Tuning a minibinder against a type VI secretion system protein

The surface this binder covers is a stretch of beta strands and neighboring loops on a type VI secretion system protein from Rhodospirillales. It mixes nonpolar side chains, including proline, valine and leucine, with polar ones and with backbone groups available for hydrogen bonding. The binder is a helical miniprotein of 67 residues that meets this surface with its second and third helices.

The target sequence: MPLRRSYAALALALLLGACADKPAAWLNTVSFDVALAANDSTPVAIDVVSIRDKALVGQLLTLSAADWFAKREQYRRDHPSTLDIASWELVPGQKLKAQLPSDREAAWAILVYANYAASGPHRLRVPDTRTLSLTVGDKDVELAP

The starting binder: SVEEESEQFLRDFEEAVRGMTDLKEIRLKFYEMLADFQEYLIPRIGPERASAVVRALTKWFVRNVLQ

The two are predicted to dock like this:
């Protein structure tokens, strides 16, 4: 019976070492705190994008916010059931707490794109949290403490 | 309607800034009022439509007040 013990230990190690490769991202609320000087004191468009197709995660992680905003209508048409896009136009000095639409499934990733005029990726991957706080700073978006 | 409420917003803004001469002060008032209006609109028409209204009003402000 030593082979069964070896298989049991290997099977247990595989089960314990096998991280669930499944969507686990859930986000219910987003809070925005917009600096008075954000984006040279002009509004910032922000998209929160929930990705329900694992194959898209790597692709969207290569896009700057400028790329995303230029292409998002095509992404919306190509992936109508697997991308959820929540959009806000945030104004300098605004503090806003927003509810995201009810999700039926967890996402593989949730990204924030902030449409600053300054160069830079202006993209965040949302950590595992149900509530997200963002600082919309002068020249970039950041996770708030 | 959203159009009627947006026109009322603009009238309220024009009244609120009556007598102001400092463009920076006027700009801050506009964004203060616009943020309140967006928060009013979100539960009524949803965040996406509210953002579209905010974008349209901001374009109006740039065209008609700042230029």
């Amino acid at each position: 019976m030593p082979l069964r013990r070896s298989y049991a230990a290997l099977a247990l190690a595989l089960l314990l070492g096998a991280c669930a490769d499944k969507p686990a991202a859930w986000l219910n609320t987003v809070s925005f705190d917009v600096a008075l000087a954000a984006n040279d004191s002009t509004p910032v468009a922000i998209d929160v994008v929930s990705i329900r197709d694992k194959a898209l995660v790597g692709q969207l992680l290569t896009l700057s916010a400028a790329d995303w905003f230029a292409k998002r209508e095509q992404y919306r048409r190509d992936h109508p059931s697997t991308l959820d896009i929540a959009s806000w136009e945030l104004v300098p000095g605004q503090k806003l707490k927003a509810q995201l639409p009810s999700d039926r499934e967890a996402a593989w990733a949730i990204l924030v794109y902030a449409n600053y005029a300054a160069s830079g990726p202006h993209r965040l991957r949302v950590p595992d949290t149900r509530t997200l706080s963002l600082t919309v700073g002068d020249k970039d978006v950041e996770l708030a403490p | 309607s959203v159009e009627e409420e947006s026109e009322q917003f603009l009238r309220d803004f024009e009244e609120a800034v009556r007598g102001m001469t400092d463009l920076k002060e006027i700009r801050l008032k506009f964004y203060e009022m616009l943020a309140d209006f967006q928060e009013y609109l979100i539960p009524r028409i949803g965040p996406e439509r509210a953002s579209a209204v905010v974008r349209a009003l901001t374009k109006w402000f740039v065209r008609n007040v700042l230029q």

The structures here are modeled, and every effect on binding is a prediction drawn from them, not a measurement. Each mutant is made from the best design so far, called the reference, and compared with it. Mutated positions always belong to the binder.

What happens with R to T at position 27 and E to Y at position 39? The mutant is predicted to bind more weakly. In the starting design, these second-helix residues rest against the target's S41 and L96, respectively. The mutant cannot be placed reliably on the target, so its contacts offer no explanation.

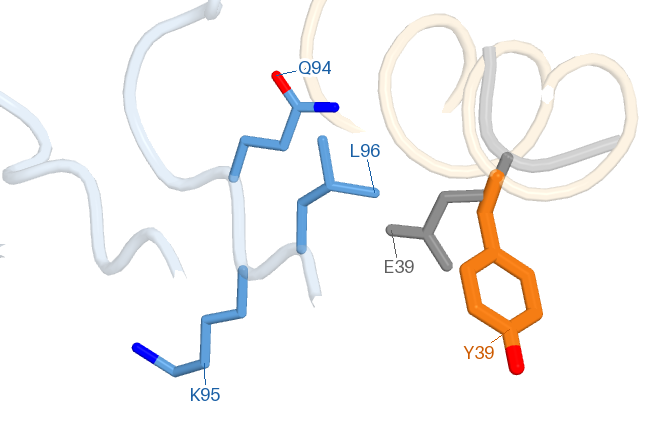
E to Y at position 39, with the old side chain in gray, the new one in orange, and target residues Q94, K95 and L96 in blue. The close-ups each come from a single predicted structure, whose polar contacts are dashed; the description keeps to bonds found in a majority of the models.

How about A to E at position 35? This is expected to be a much weaker binder. The small alanine lies against the target's Q94. Where the mutant would sit is uncertain, but a longer, charged side chain may be hard to accommodate so close to the target.

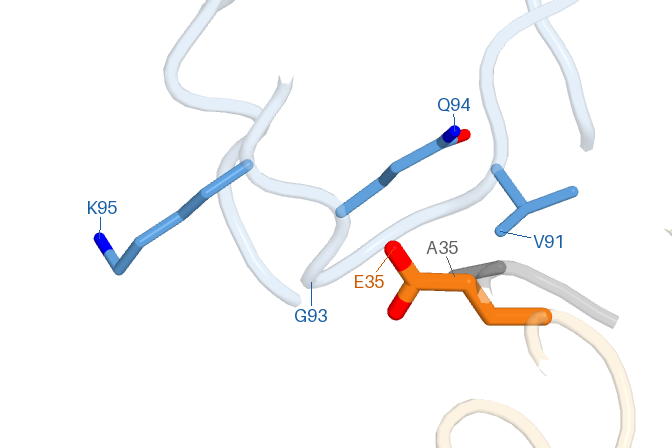
A to E at position 35, with target residues V91, G93, Q94 and K95.

What if A to M at position 35 comes with E to I at position 39 and S to Y at position 51? Predicted binding is weaker. Originally, A35 touches the target's Q94 and E39 its L96, while S51 lies against the target's W88 and E89 and hydrogen bonds to the E89 backbone. Added bulk could be a problem, though there is no dependable model of the complex to show it.

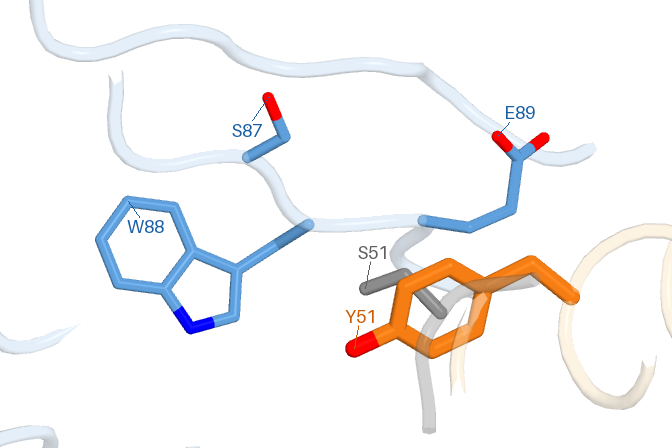
S to Y at position 51, beside target residues S87, W88 and E89.

What comes of R to V at position 27, A to E at position 35 and E to R at position 48? The combination is predicted to bind far more weakly. R27 and A35 touch the target in the reference, E48 has no consistent partner, and the mutant's placement is unresolved. Glutamate at 35 was very costly alone, so it may account for this result too.

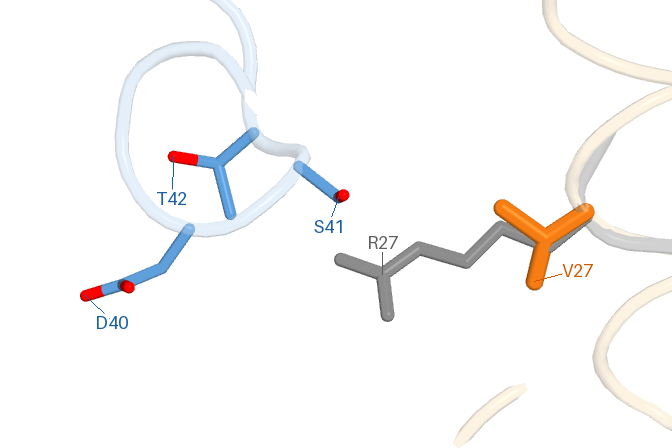
R to V at position 27, overlaid on the earlier design's pose, with target residues D40, S41 and T42.

And I to K at position 26, R to H at position 27 and E to N at position 39? This mutant is expected to be a much stronger binder, and it becomes the reference. H27 keeps the contact with the target's S41 and adds a hydrogen bond to its backbone. N39 trades contact with the target's L96 for hydrogen bonds to Q94 and the backbone of K95, a natural role for an amide that can both donate and accept. Position 26 has no lasting contact before or after. The new hydrogen bonds are a plausible cause, but the mutations cannot be credited separately.

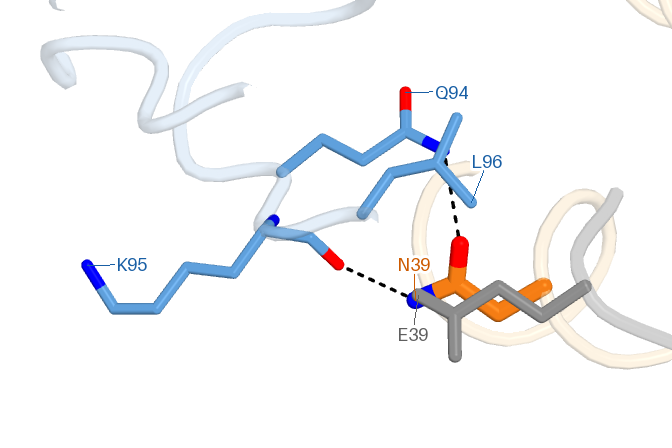
E to N at position 39, with target residues Q94, K95 and L96.

What do L to K at position 28 and S to A at position 51 do? The mutant is predicted to bind much more tightly, and both mutations are carried forward. Serine's hydrogen bond to the target's E89 backbone gives way to alanine nestling against W88 and E89, and the binder's A35 backbone gains a hydrogen bond to the target's Q94. Neither residue at 28 engages the target steadily. A small nonpolar group may suit position 51, although an indirect effect of K28 is also possible.

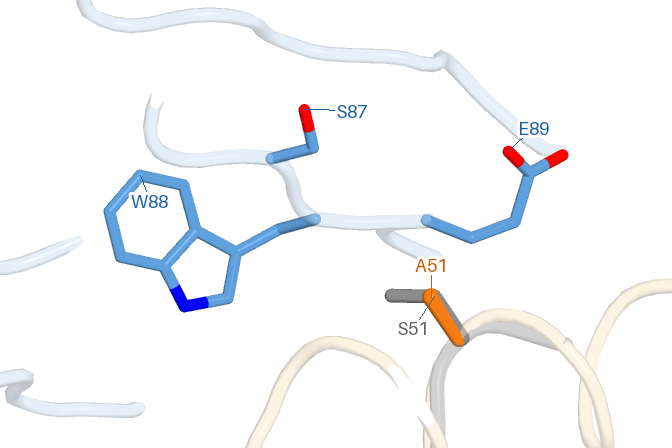
S to A at position 51, with target residues S87, W88 and E89.

How does Q to F at position 38 fare? A much weaker binder is expected. Glutamine here hydrogen bonds to the target's Q94 and to the backbone of its E89. The mutant has no clear binding arrangement, but a phenyl ring cannot make those bonds and may also be too bulky.

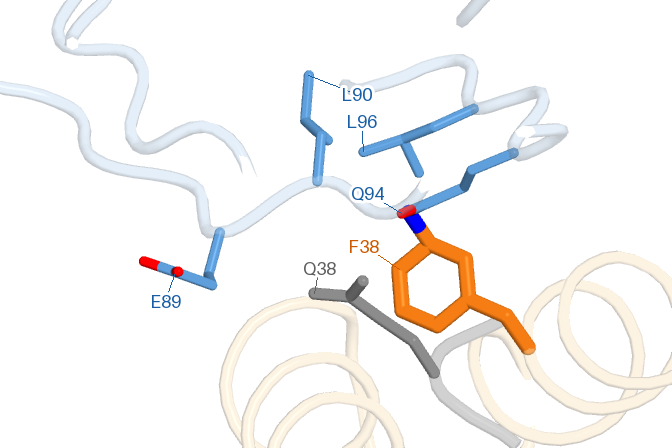
Q to F at position 38, with target residues E89, L90, Q94 and L96.

What about Q to N at position 38? It is predicted to bind more tightly and becomes the reference. Asparagine retains the amide, still bonding to the target's Q94 and E89 backbone. Nearby, the binder's N39 now rests against Q94, while A35 loses its backbone hydrogen bond to it. The shorter side chain may fit more snugly, though such similar contacts do not settle the reason.

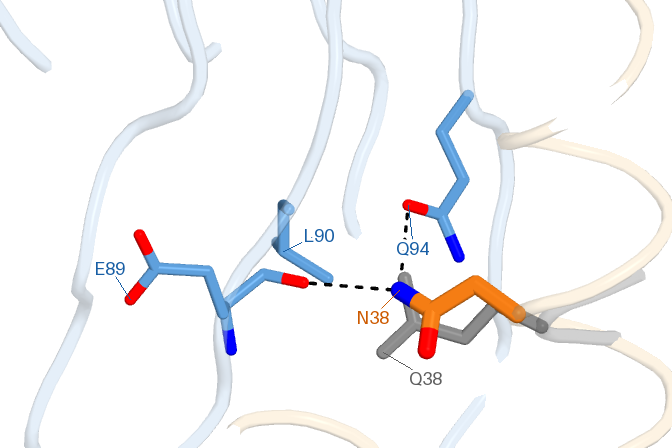
Q to N at position 38, with target residues E89, L90 and Q94.

What follows from E to R at position 14? Predicted binding is essentially unchanged, and the mutation is not kept. This first-helix position makes no regular contact with the target in either form, which probably explains why reversing its charge matters so little.

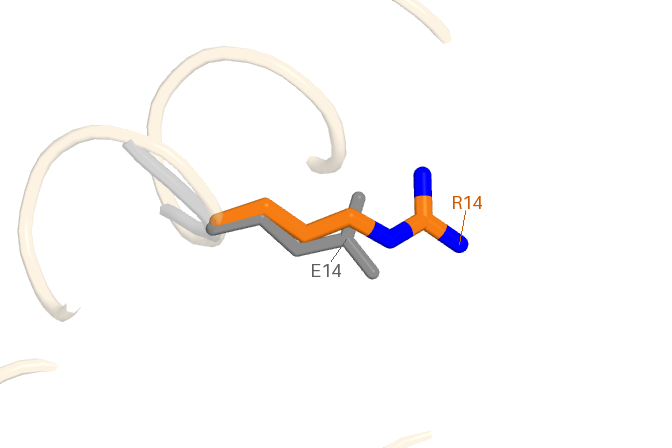
E to R at position 14, with no target residue near enough to draw.

What is the effect of L to R at position 34? The mutant is expected to be a far weaker binder. Leucine makes a hydrophobic contact with V91 in a target loop. No trustworthy placement emerges with arginine, whose long, charged side chain is probably a poor partner for valine.

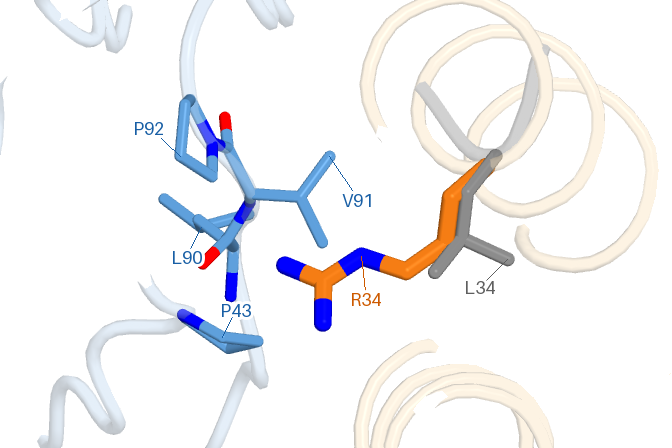
L to R at position 34, overlaid on the earlier design's pose, with target residues P43, L90, V91 and P92.

How does N to T at position 39 compare? It is predicted to bind more weakly. Threonine still hydrogen bonds to the target's Q94, but loses the close packing there and the bond to the K95 backbone. New contacts from the binder's A35 to the target's V91, and from its V54 to the target's P43 and V91, apparently do not compensate.

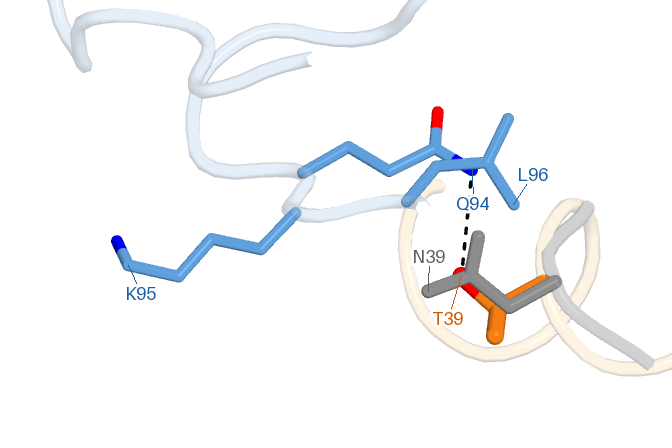
N to T at position 39, with target residues Q94, K95 and L96.

What if A to R at position 51 is paired with R to Y at position 55? Binding is predicted to be much weaker. R51 lies along the target's S87, W88 and E89 and forms salt bridges with its D47 and E89, but also approaches its positively charged R72. Y55 gives up the packing and salt bridge that R55 had with E89. Repulsion, crowding or the loss of R55 could each outweigh the new charge pairs.

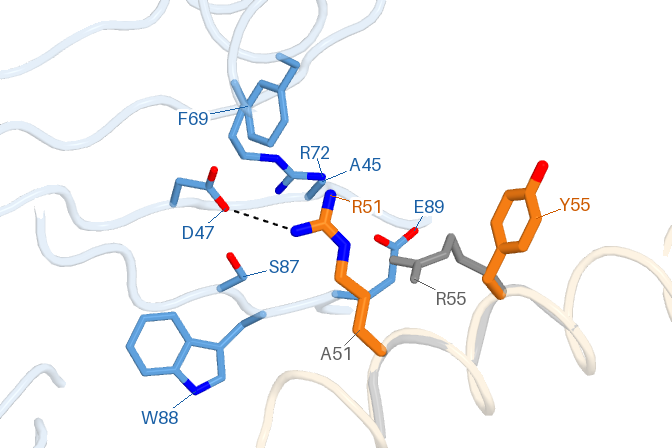
A to R at position 51 and R to Y at position 55, with target residues including D47, R72, W88 and E89.

Where do N to D at position 39 and E to L at position 48 lead? This is expected to be a much weaker binder. Aspartate keeps a hydrogen bond to the target's Q94 but loses the packing against it and the bond to the K95 backbone. Position 48 only grazes the target either way. Aspartate resembles asparagine in shape but is charged and lacks its hydrogen bond donor, which may matter here, although L48 could contribute.

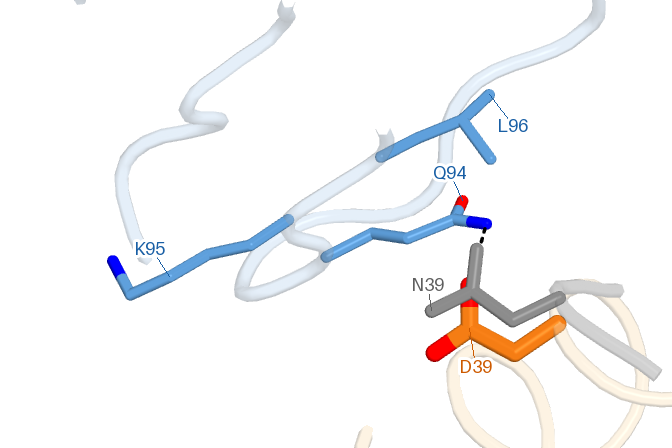
N to D at position 39, with target residues Q94, K95 and L96.

What about H to A at position 27, N to A at position 39 and A to E at position 52? The mutant is predicted to bind more weakly. A27 loses hold of the target's S41, and A39 merely brushes its Q94, without asparagine's hydrogen bonds. Position 52 has no stable contact in either design. The lost bonds likely outweigh what the binder's A35 gains with the target's V91 and Q94.

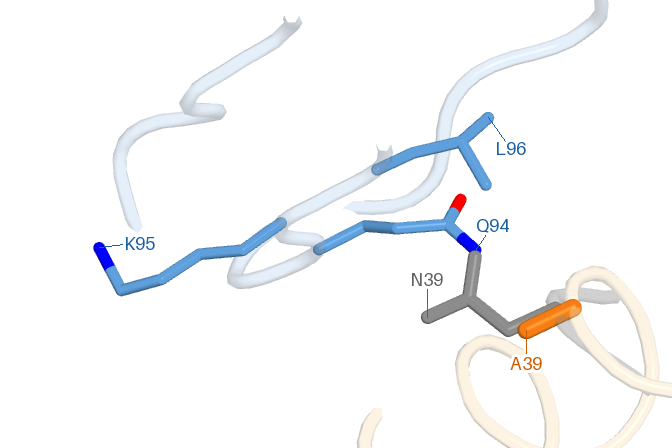
N to A at position 39, with target residues Q94, K95 and L96.

What does N to Y at position 39 do alone? Much weaker binding is predicted. Tyrosine makes only glancing contact with the target's Q94 and L96, and asparagine's hydrogen bonds disappear. The ring probably holds its hydroxyl too far out to replace them, and added contacts at the binder's A35 and V54 do not appear to make up the loss.

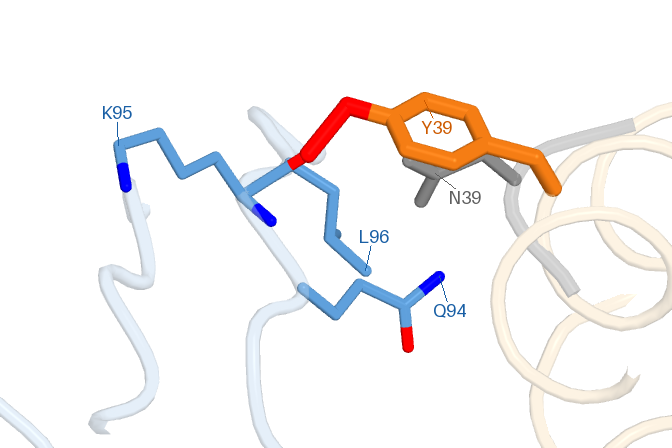
N to Y at position 39, with target residues Q94, K95 and L96.

How do A to K at position 35 and P to V at position 47 turn out? The mutant is expected to be a far weaker binder. Valine touches the target's W88 as proline did, and lysine extends alanine's contact with the target's Q94 to V91 and G93. The binder's Y31 also reaches the target's S41, but N39 loses its packing against Q94 and its bond to the K95 backbone. The longer residue at 35 may disturb its neighbor, though an effect of removing the proline cannot be excluded.

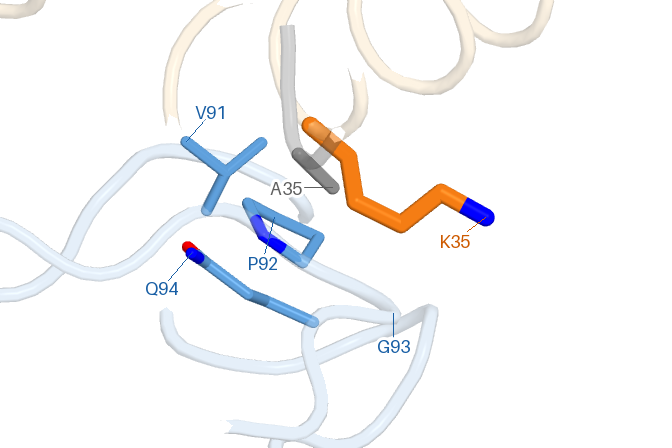
A to K at position 35, with target residues V91, P92, G93 and Q94.

What results from Y to F at position 31, N to Y at position 39 and I to W at position 42? This mutant is predicted to bind much more weakly. In the reference, Y31 covers the target's P43, V91 and P92, and I42 meets its L96. The mutant's contacts cannot be assigned with confidence. Tyrosine at 39 was already very costly alone, so little can be concluded about the other mutations.

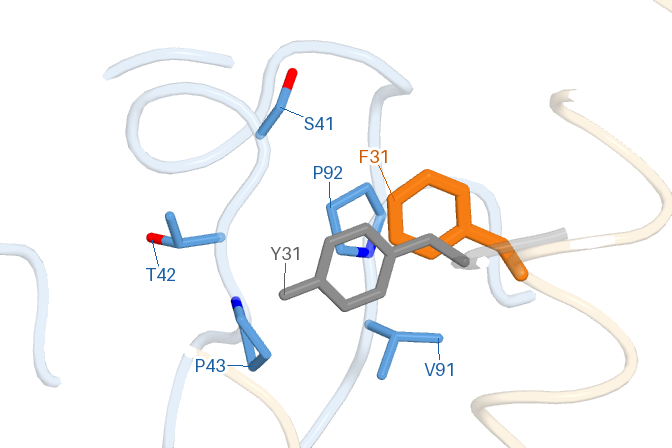
Y to F at position 31, with target residues S41, T42, P43, V91 and P92.

The best design overall is the reference established by Q to N at position 38. It differs from the start by K26, H27, K28, N38, N39 and A51, has a confidently modeled interface, and is predicted to bind much more tightly than the starting binder.

Its sequence: SVEEESEQFLRDFEEAVRGMTDLKEKHKKFYEMLADFNNYLIPRIGPERAAAVVRALTKWFVRNVLQ

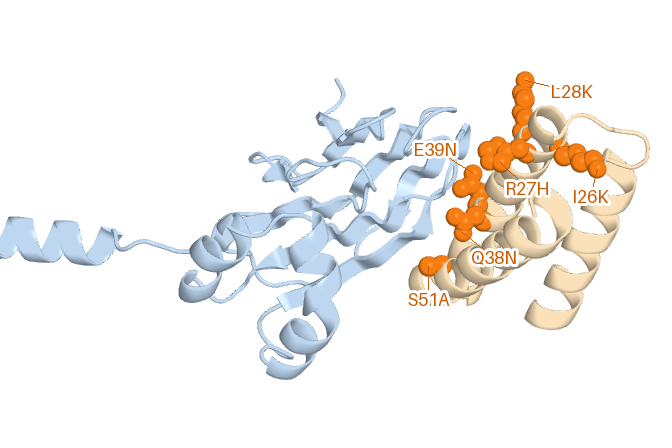
The final complex, with the target in pale blue, the binder in pale orange, and side chains that differ from the start as orange spheres.

What does this target want from a binder? The predictions favor short, neutral amides at binder positions 38 and 39, hydrogen bonding to the target's Q94 and the backbones of E89 and K95. They also favor designs with histidine at 27, bonded to the target's S41 backbone, and alanine at 35 and 51, close against its Q94 and E89. The support for H27 and A51 comes only from combined mutations.

Around these, the best design keeps Y31, L34 and T58 on the patch formed by the target's P43, V91 and P92. Its I42 meets the target's L96, its P47 meets W88, and its V54 and R55 lie against E89, with R55 supplying a salt bridge. Most of these were never changed alone. The predictions argue against glutamate at 35, arginine at 34, aromatic rings at 38 or 39, and mutations that add contacts elsewhere while giving up the hydrogen bond to the target's K95 backbone.